# Reading an antibody interface on a bacterial GIY-YIG domain

The target, a bacterial GIY-YIG domain-containing protein: MTDRWYLYLVRTASGNLYTGITTDVERRFAEHQAGAPKGARSLRGKGPLTLVFQTTAGDRSRALKLEWQLKRWPKARKEALINGEFSLPDGA

The starting antibody Fv, numbered sequentially along each chain: VH: EVQLQESGAELVRPGTSVKMSCKAAGYTFAEYATGWVKQRPGHGLEWIGDIFPLAGAANYNEKFKGKATLTADTSSSTAYMQLSSLTSEDSALYYCARLDPGDDDTFDYWGQGTLVTVSA VL: DIVMTQSPASLSASVGETVTITCRASENNDLDVTWYQQKQGKSPQLLVYNTADLEEGVPSRFSGSGSGTQFSLKINSLQPEDFGSYYCQHDLYGRLTFGTGTKLEIK

Predicted complex (target, then binder):
Amino acid sequence: MTDRWYLYLVRTASGNLYTGITTDVERRFAEHQAGAPKGARSLRGKGPLTLVFQTTAGDRSRALKLEWQLKRWPKARKEALINGEFSLPDGA
Amino acid sequence: EVQLQESGAELVRPGTSVKMSCKAAGYTFAEYATGWVKQRPGHGLEWIGDIFPLAGAANYNEKFKGKATLTADTSSSTAYMQLSSLTSEDSALYYCARLDPGDDDTFDYWGQGTLVTVSA
Amino acid sequence: DIVMTQSPASLSASVGETVTITCRASENNDLDVTWYQQKQGKSPQLLVYNTADLEEGVPSRFSGSGSGTQFSLKINSLQPEDFGSYYCQHDLYGRLTFGTGTKLEIK
């Protein structure tokens, strides 16, 4: 009944990390790569883009919580997650 | 229409605490972070922190850790900020604002401000 | 620790003039800026996000631009309702920094 949500990270050419949530990572990343009109405006002109992390996030409420949390992480903590130095907790 | 209604002006003494409120209407309160911004007369804007009800957690400007405490009550759609150990430097206008979590973090709607005056 | 420095700090201009306000970031983080307008005695209002996107209801005489460390807000054909203060804002992974502010006075 409820769509399953995912959390993902995109790396820009400059090395910055973008945090997003979606029900379909492949579609959403393709939209970012294509740019306007559906790609995130904050990623415009920041290519080449690389999808560097994705994980299941559960329902929409859990996905929103994860997005808020990760957007506020220092870049180094996000890099450690990407490199497999730790894992996100299952559910809550 | 999105609305943020802040509590009224406060006249308080040094060394005490004050708690102000920010009541939200016109949107799903729990799905947005609420931020707090300080403005002293004749000075610019200074970000204090934000709170996200779904996470039950707040994000603070390091300068305000230990000074400000952010809480939220989803049943009343109200965010709160408590300022502790008040000094004259805490006299300011304090805004709450909704943080749009879209592609960028921006304050798209603001309350009218709560004036705090710390007077001996 | 990003410092956002605006210039000029204050500015007087006549109705109908075009003015430009700048905002300089102390570091290049390849990130966007947000602009707020605060009219005298009022709360700030979102004006521009993602460097160049106008918030709904904002007149087209406002435009934002810039990249790297240099960002600008331009107001074409200045109107009496445009006076007030303007603030840029940078967001570095949830750490928000406002610019020093620019006060615009209408002659």

The site centers on a helical stretch of the target where Leu64 and Trp68 lie among basic residues, including Arg60, Lys71 and Arg72. It extends to Arg41, Ser42 and Lys46, and to Ser14 and Asn16. All structures here are models, and every effect on binding is predicted from them, not measured.

Antibody residues are labeled heavy-chain or light-chain; their contact partners belong to the target. Each candidate is built on and compared with the current lead, initially the starting Fv.

## Heavy-chain p.Asn59Val + p.Pro101Phe, light-chain p.Tyr49Ile

Heavy-chain Asn59 in CDR-H2 rests against Trp68 and Arg72, and heavy-chain Pro101 in CDR-H3 makes a backbone hydrogen bond to Lys71. Light-chain framework Tyr49 has no consistent contact. What do hydrophobic replacements bring?

Predicted binding is improved, and this candidate becomes the current lead. The valine keeps both neighbors, the phenylalanine retains the backbone bond while meeting Glu67 and Trp68, and the isoleucine reaches Arg41. Added nonpolar packing plausibly helps, though no single mutation can be credited.

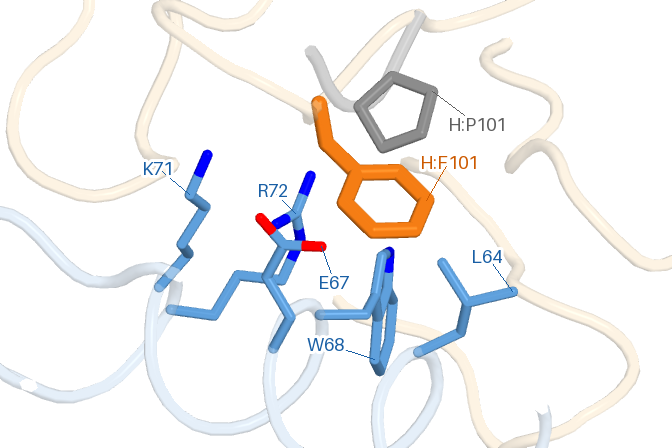
Heavy-chain p.Pro101Phe near Glu67, Trp68 and Lys71, with the old side chain gray, the new one orange and target residues blue. In every panel, a dashed line is a polar contact in that particular model; the discussion ignores those that don't recur across predictions.

## Heavy-chain p.Leu99Gly + p.Asp100Pro + p.Phe101Pro

In CDR-H3, heavy-chain Leu99 grazes Arg72, Asp100 has no lasting contact, and Phe101 lies against Glu67 and Trp68. How does the loop respond to glycine and prolines?

The candidate is inferior by the score. The proline at 101 only brushes Leu64 and Glu67, and heavy-chain Asp103 loses its hydrogen bonds to Arg41 and Ser42. Removing the ring and reshaping the backbone may both contribute.

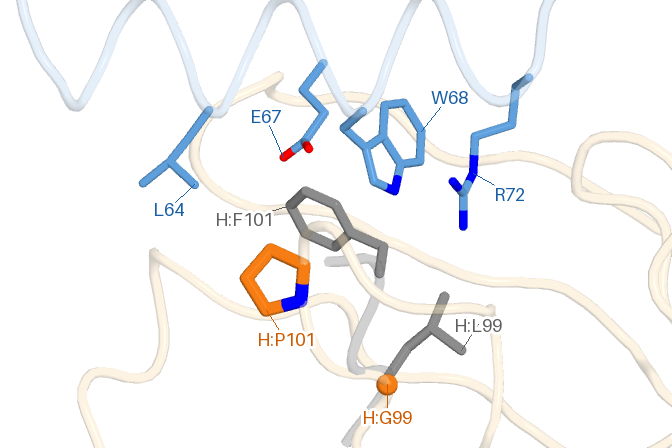
Heavy-chain p.Phe101Pro + p.Leu99Gly with target Leu64, Glu67, Trp68 and Arg72.

## Heavy-chain p.Ala33Pro, light-chain p.Asp53Asn + p.Tyr93Asp

Heavy-chain Ala33 in CDR-H1 hardly reaches Trp68. Light-chain Asp53 in CDR-L2 forms a salt bridge with Arg41, while light-chain Tyr93 in CDR-L3 hydrogen-bonds to Asn16 and the Leu17 backbone and leans on Lys75. What comes of exchanging these contacts?

Predicted binding improves, making this the current lead. The proline settles against Trp68, and the asparagine stays on Arg41 without the bridge. The new aspartate meets Trp73 and pairs with Lys78. Closer packing and an acid facing a basic patch are both possible explanations.

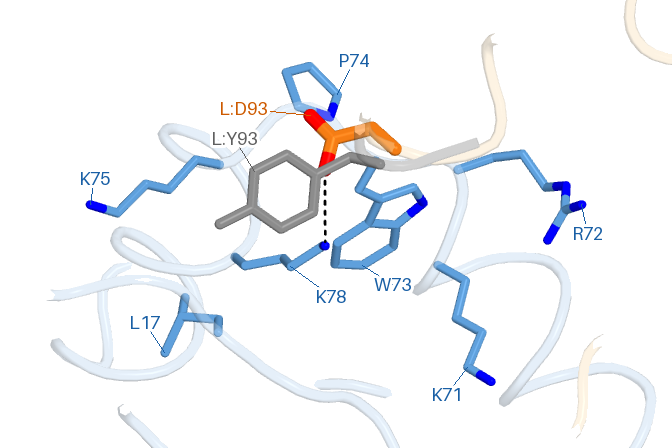
Light-chain p.Tyr93Asp with target Leu17, Trp73, Lys75 and Lys78.

## Heavy-chain p.Ala57Leu, light-chain p.Asp93Tyr + p.Gly94Ser

Heavy-chain Ala57 in CDR-H2 touches Trp68. Light-chain Asp93 contacts Trp73 and Lys78, and neighboring Gly94 skims Lys71 and Arg72. What happens when all three grow?

Predicted binding is sharply reduced. The leucine stays on Trp68 and the serine hydrogen-bonds to Arg72, but the tyrosine makes only glancing contacts. The Lys78 salt bridge disappears, as does the one between heavy-chain Asp105 and Arg72. Crowding around that arginine may be partly responsible.

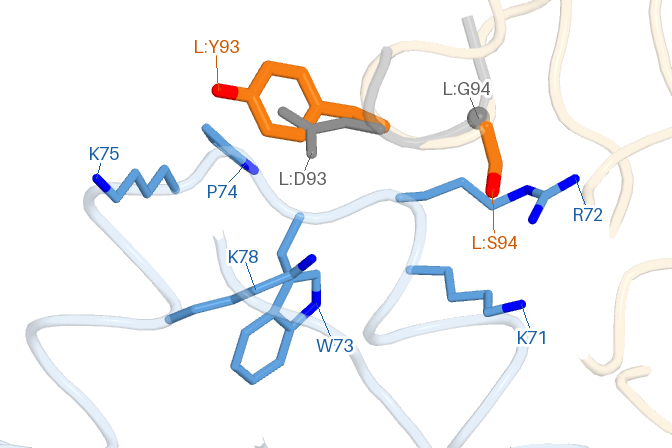
Light-chain p.Asp93Tyr + p.Gly94Ser near target Arg72, Trp73, Lys75 and Lys78.

## Light-chain p.Asn53Asp

Light-chain Asn53 lies against Arg41. Does restoring its negative charge matter?

Predicted binding is essentially unchanged, so the lead keeps asparagine. The salt bridge returns, but its attraction may be offset by the cost of stripping water from the charges. This suggests that the earlier gain came mainly from the accompanying mutations.

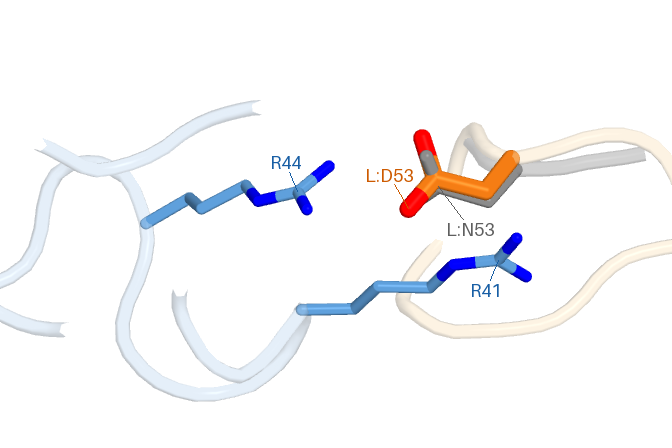
Light-chain p.Asn53Asp with target Arg41 and Arg44.

## Light-chain p.Gly94Gln

Light-chain Gly94 makes only faint contact with Lys71 and Arg72. What does a long polar side chain do here?

By the score, it is inferior. The glutamine engages neither residue any more firmly. Meanwhile, heavy-chain Asp103 trades Arg41 and Ser42 for Tyr18 and Arg28. Glycine's small size or backbone freedom may help the neighboring loops sit together.

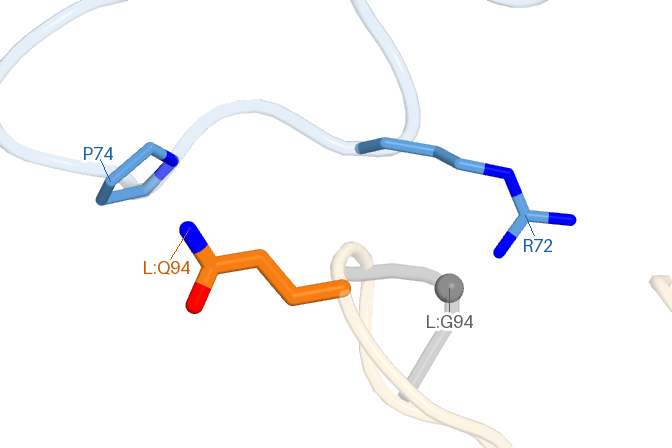
Light-chain p.Gly94Gln beside target Arg72 and Pro74.

## Heavy-chain p.Asp104Asn

Heavy-chain Asp104 in CDR-H3 just brushes Ser42. Does its charge count on this basic surface?

The prediction is about the same, and the lead stays. Asparagine touches Ser42 just as lightly, so the charge seems dispensable here.

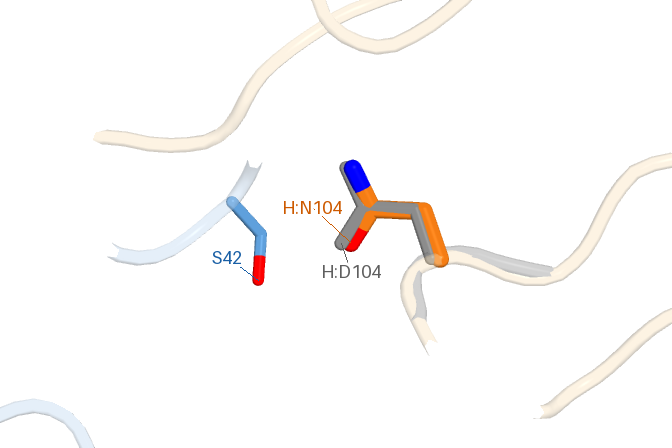
Heavy-chain p.Asp104Asn beside target Ser42.

## Heavy-chain p.Pro33Asn, light-chain p.Asp30Leu + p.Gly94Asn

Heavy-chain Pro33 rests on Trp68. Light-chain Asp30 in CDR-L1 hydrogen-bonds to Ser14 and, through its backbone, to Asn16; light-chain Gly94 borders Lys71 and Arg72. How does this redistribution of polar groups fare?

It is far inferior by the score. The heavy-chain asparagine hydrogen-bonds to Trp68 and the light-chain one to the Arg72 backbone. However, the leucine finds no stable partner, and heavy-chain Asp103 releases Arg41 and Ser42. The new bonds apparently cannot repay what is lost.

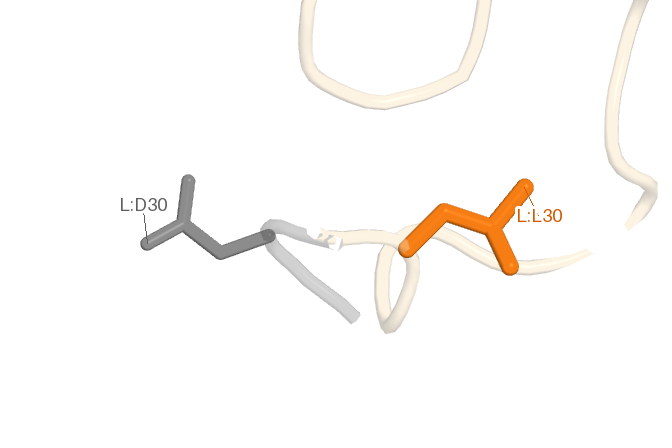
Light-chain p.Asp30Leu, with the old binder overlaid on the new pose and no target residue near enough to draw.

## Heavy-chain p.Pro33Arg + p.Asp50Glu + p.Leu54Val

Heavy-chain Pro33 contacts Trp68. In CDR-H2, heavy-chain Asp50 pairs with Arg72, and Leu54 covers Ser61 and Leu64. What follows from resizing all three?

Predicted binding falls steeply. The arginine still touches Trp68, the glutamate bonds to Trp68 instead of Arg72, and the shorter valine loses Leu64. CDR-H3 backbone bonds to Lys71 also go. Poorer fit and added positive charge could each be at fault.

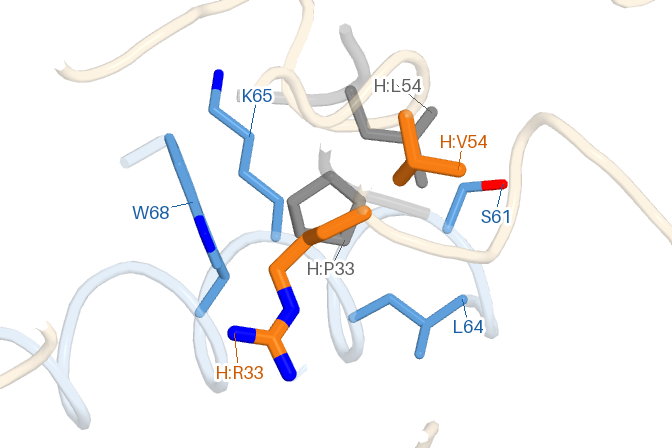
Heavy-chain p.Leu54Val + p.Pro33Arg with target Ser61, Leu64, Lys65 and Trp68.

## Heavy-chain p.Pro33Ser + p.Phe52Met + p.Ala57Pro

Heavy-chain Pro33 and Ala57 both touch Trp68, while Phe52 in CDR-H2 spans Leu64 and Trp68. How does a different set of shapes fit this patch?

Predicted binding is reduced. The serine adds a hydrogen bond to Trp68 and the methionine keeps both partners, but the new proline scarcely reaches Trp68, and heavy-chain Leu54 slips off Leu64. Looser packing is a likely cause.

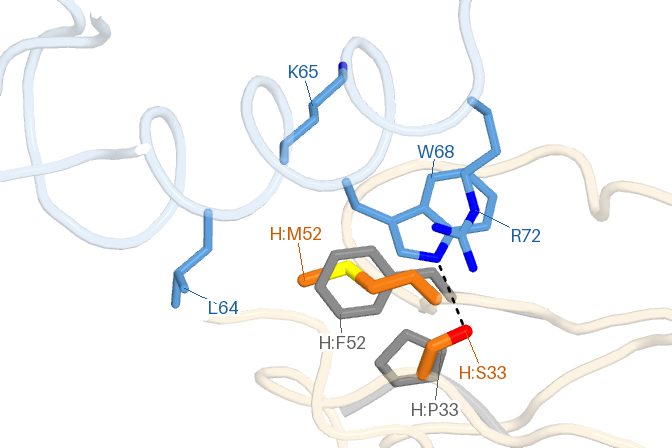
Heavy-chain p.Phe52Met + p.Pro33Ser near target Leu64, Lys65, Trp68 and Arg72.

## Heavy-chain p.Phe52Glu

Heavy-chain Phe52 sits on Leu64 and Trp68, close to the target's Lys65. What does an acid do in its place?

This lone mutation greatly reduces predicted binding. The glutamate touches Trp68 but loses Leu64 and gains no salt bridge. Heavy-chain Ala55 also leaves Trp68, and heavy-chain Asp103 drops its bonds to the Arg41 and Ser42 backbone. However basic the surroundings, this spot appears to need a hydrophobic side chain.

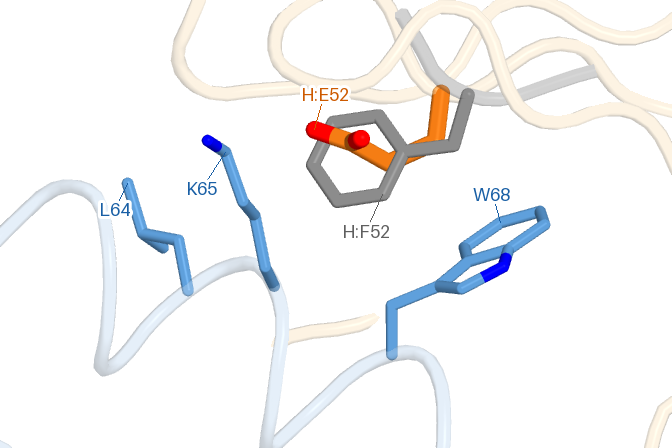
Heavy-chain p.Phe52Glu with target Leu64, Lys65 and Trp68.

## Light-chain p.Leu31Phe

Light-chain Leu31 in CDR-L1 grazes Asn16. What difference does an aromatic ring make?

Predicted binding hardly moves, and the lead keeps leucine. The phenylalanine makes no persistent contact, so this side chain probably contributes little to the interface.

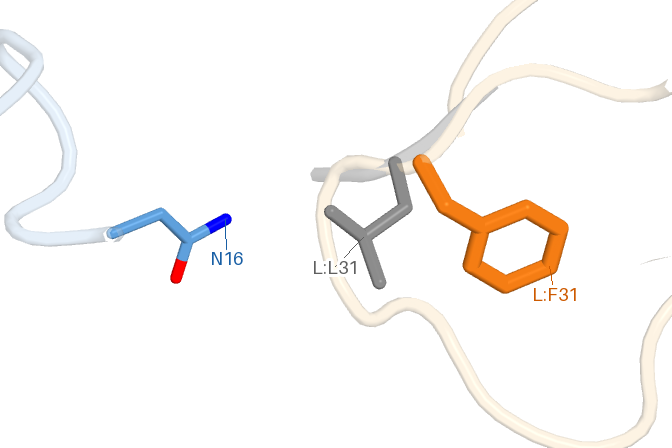
Light-chain p.Leu31Phe near target Asn16.

## Heavy-chain p.Asp50Gly + p.Phe101Arg, light-chain p.Gly94Asp

Heavy-chain Asp50 pairs with Arg72, heavy-chain Phe101 engages Glu67, Trp68 and Lys71, and light-chain Gly94 skirts Lys71 and Arg72. What does rearranging the charges do?

The result is much inferior by the score, and the antibody shifts on the target. The glycine cannot keep the salt bridge, the aspartate only brushes the basic patch, and the arginine lands near the like-charged Arg60. Repulsion and lost packing may combine, though the shift obscures individual effects.

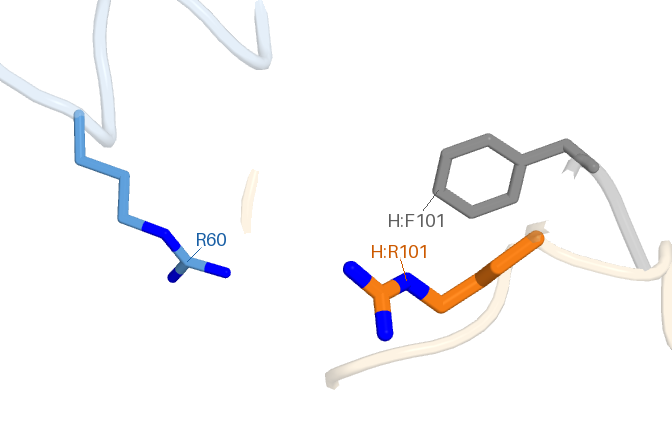
Heavy-chain p.Phe101Arg near target Arg60, with the old binder overlaid on the new pose.

## Light-chain p.Asp91Ser

Light-chain Asp91 in CDR-L3 has no regular contact with the target. Does a small neutral residue there change anything?

The candidate is superior by the score and becomes the current lead. The serine has no regular contact either. A backbone bond to Lys71 passes from heavy-chain Asp103 to Gly102, and light-chain Asp32 and Asp93 lose their salt bridges to Lys46 and Lys78, respectively. These contacts do not explain the gain; relief of charge crowding within the antibody is one conjecture.

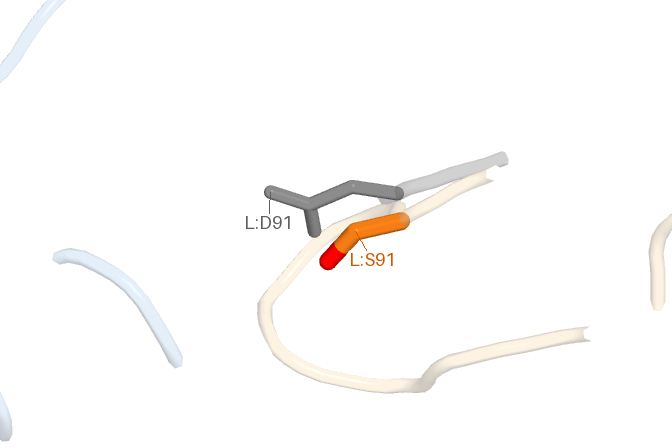
Light-chain p.Asp91Ser, with no target residue close enough to draw.

## Heavy-chain p.Val59Asn + p.Asp105Phe, light-chain p.Asn29Asp

Heavy-chain Val59 touches Trp68, and heavy-chain Asp105 in CDR-H3 pairs with Arg72. Light-chain Asn29 in CDR-L1 binds Asn16 through its backbone. How does trading a salt bridge for a ring work out in this company?

Predicted binding is reduced. The phenylalanine meets Trp68 and Lys71, the asparagine hydrogen-bonds to Arg72, and the aspartate retains only a faint touch on Asn16. The new contacts may not compensate for the lost bridge and backbone bond.

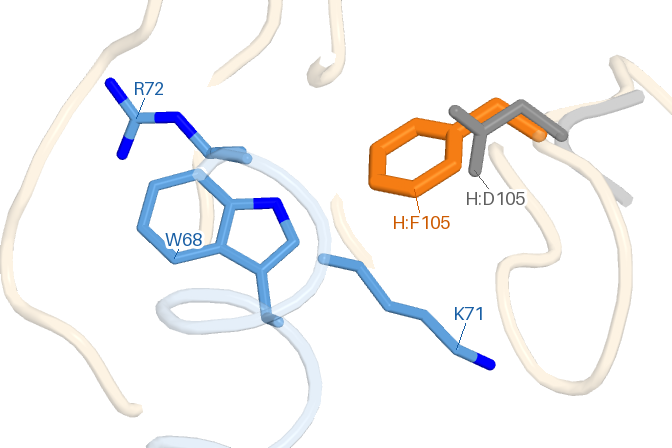
Heavy-chain p.Asp105Phe with target Trp68, Lys71 and Arg72.

## The resulting design

The best design carries heavy-chain p.Ala33Pro + p.Asn59Val + p.Pro101Phe and light-chain p.Tyr49Ile + p.Asp53Asn + p.Asp91Ser + p.Tyr93Asp. It is far superior to the start by the score, with a confidently modeled interface.

Its sequence: VH: EVQLQESGAELVRPGTSVKMSCKAAGYTFAEYPTGWVKQRPGHGLEWIGDIFPLAGAAVYNEKFKGKATLTADTSSSTAYMQLSSLTSEDSALYYCARLDFGDDDTFDYWGQGTLVTVSA VL: DIVMTQSPASLSASVGETVTITCRASENNDLDVTWYQQKQGKSPQLLVINTANLEEGVPSRFSGSGSGTQFSLKINSLQPEDFGSYYCQHSLDGRLTFGTGTKLEIK

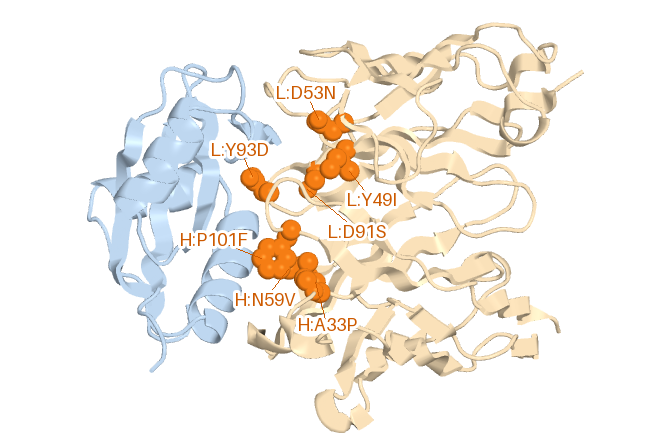
The final complex, with the target pale blue, the antibody pale orange and side chains that differ from the start as orange spheres.

## What this target wants

The predictions favor close nonpolar packing on the target's Leu64 and Trp68. Heavy-chain Phe52 has the clearest individual support, surrounded by Leu54, Ala55, Ala57, Val59 and Phe101. Heavy-chain Pro33 belongs to a favorable combination but is never tested alone.

Around that core, the models favor well-placed acids: heavy-chain Glu31 at Arg60, Asp105 at Arg72 and Asp103 at Arg41 and Ser42, with light-chain Asp30 at Ser14 and Lys46. CDR-H3 backbone bonds hold Lys71, light-chain Ile49 rests on Arg41, and light-chain Asp93 on Trp73. More negative charge is not automatically better: light-chain 53 and heavy-chain 104 accept aspartate or asparagine, and light-chain 91 prefers serine to aspartate.

The predictions argue against an acid at heavy-chain 52 and against replacing light-chain Gly94. With less certainty, because the mutations come in groups, they also discourage arginine at heavy-chain 33 or 101 and changes that pull heavy-chain Asp103 away from Arg41 and Ser42.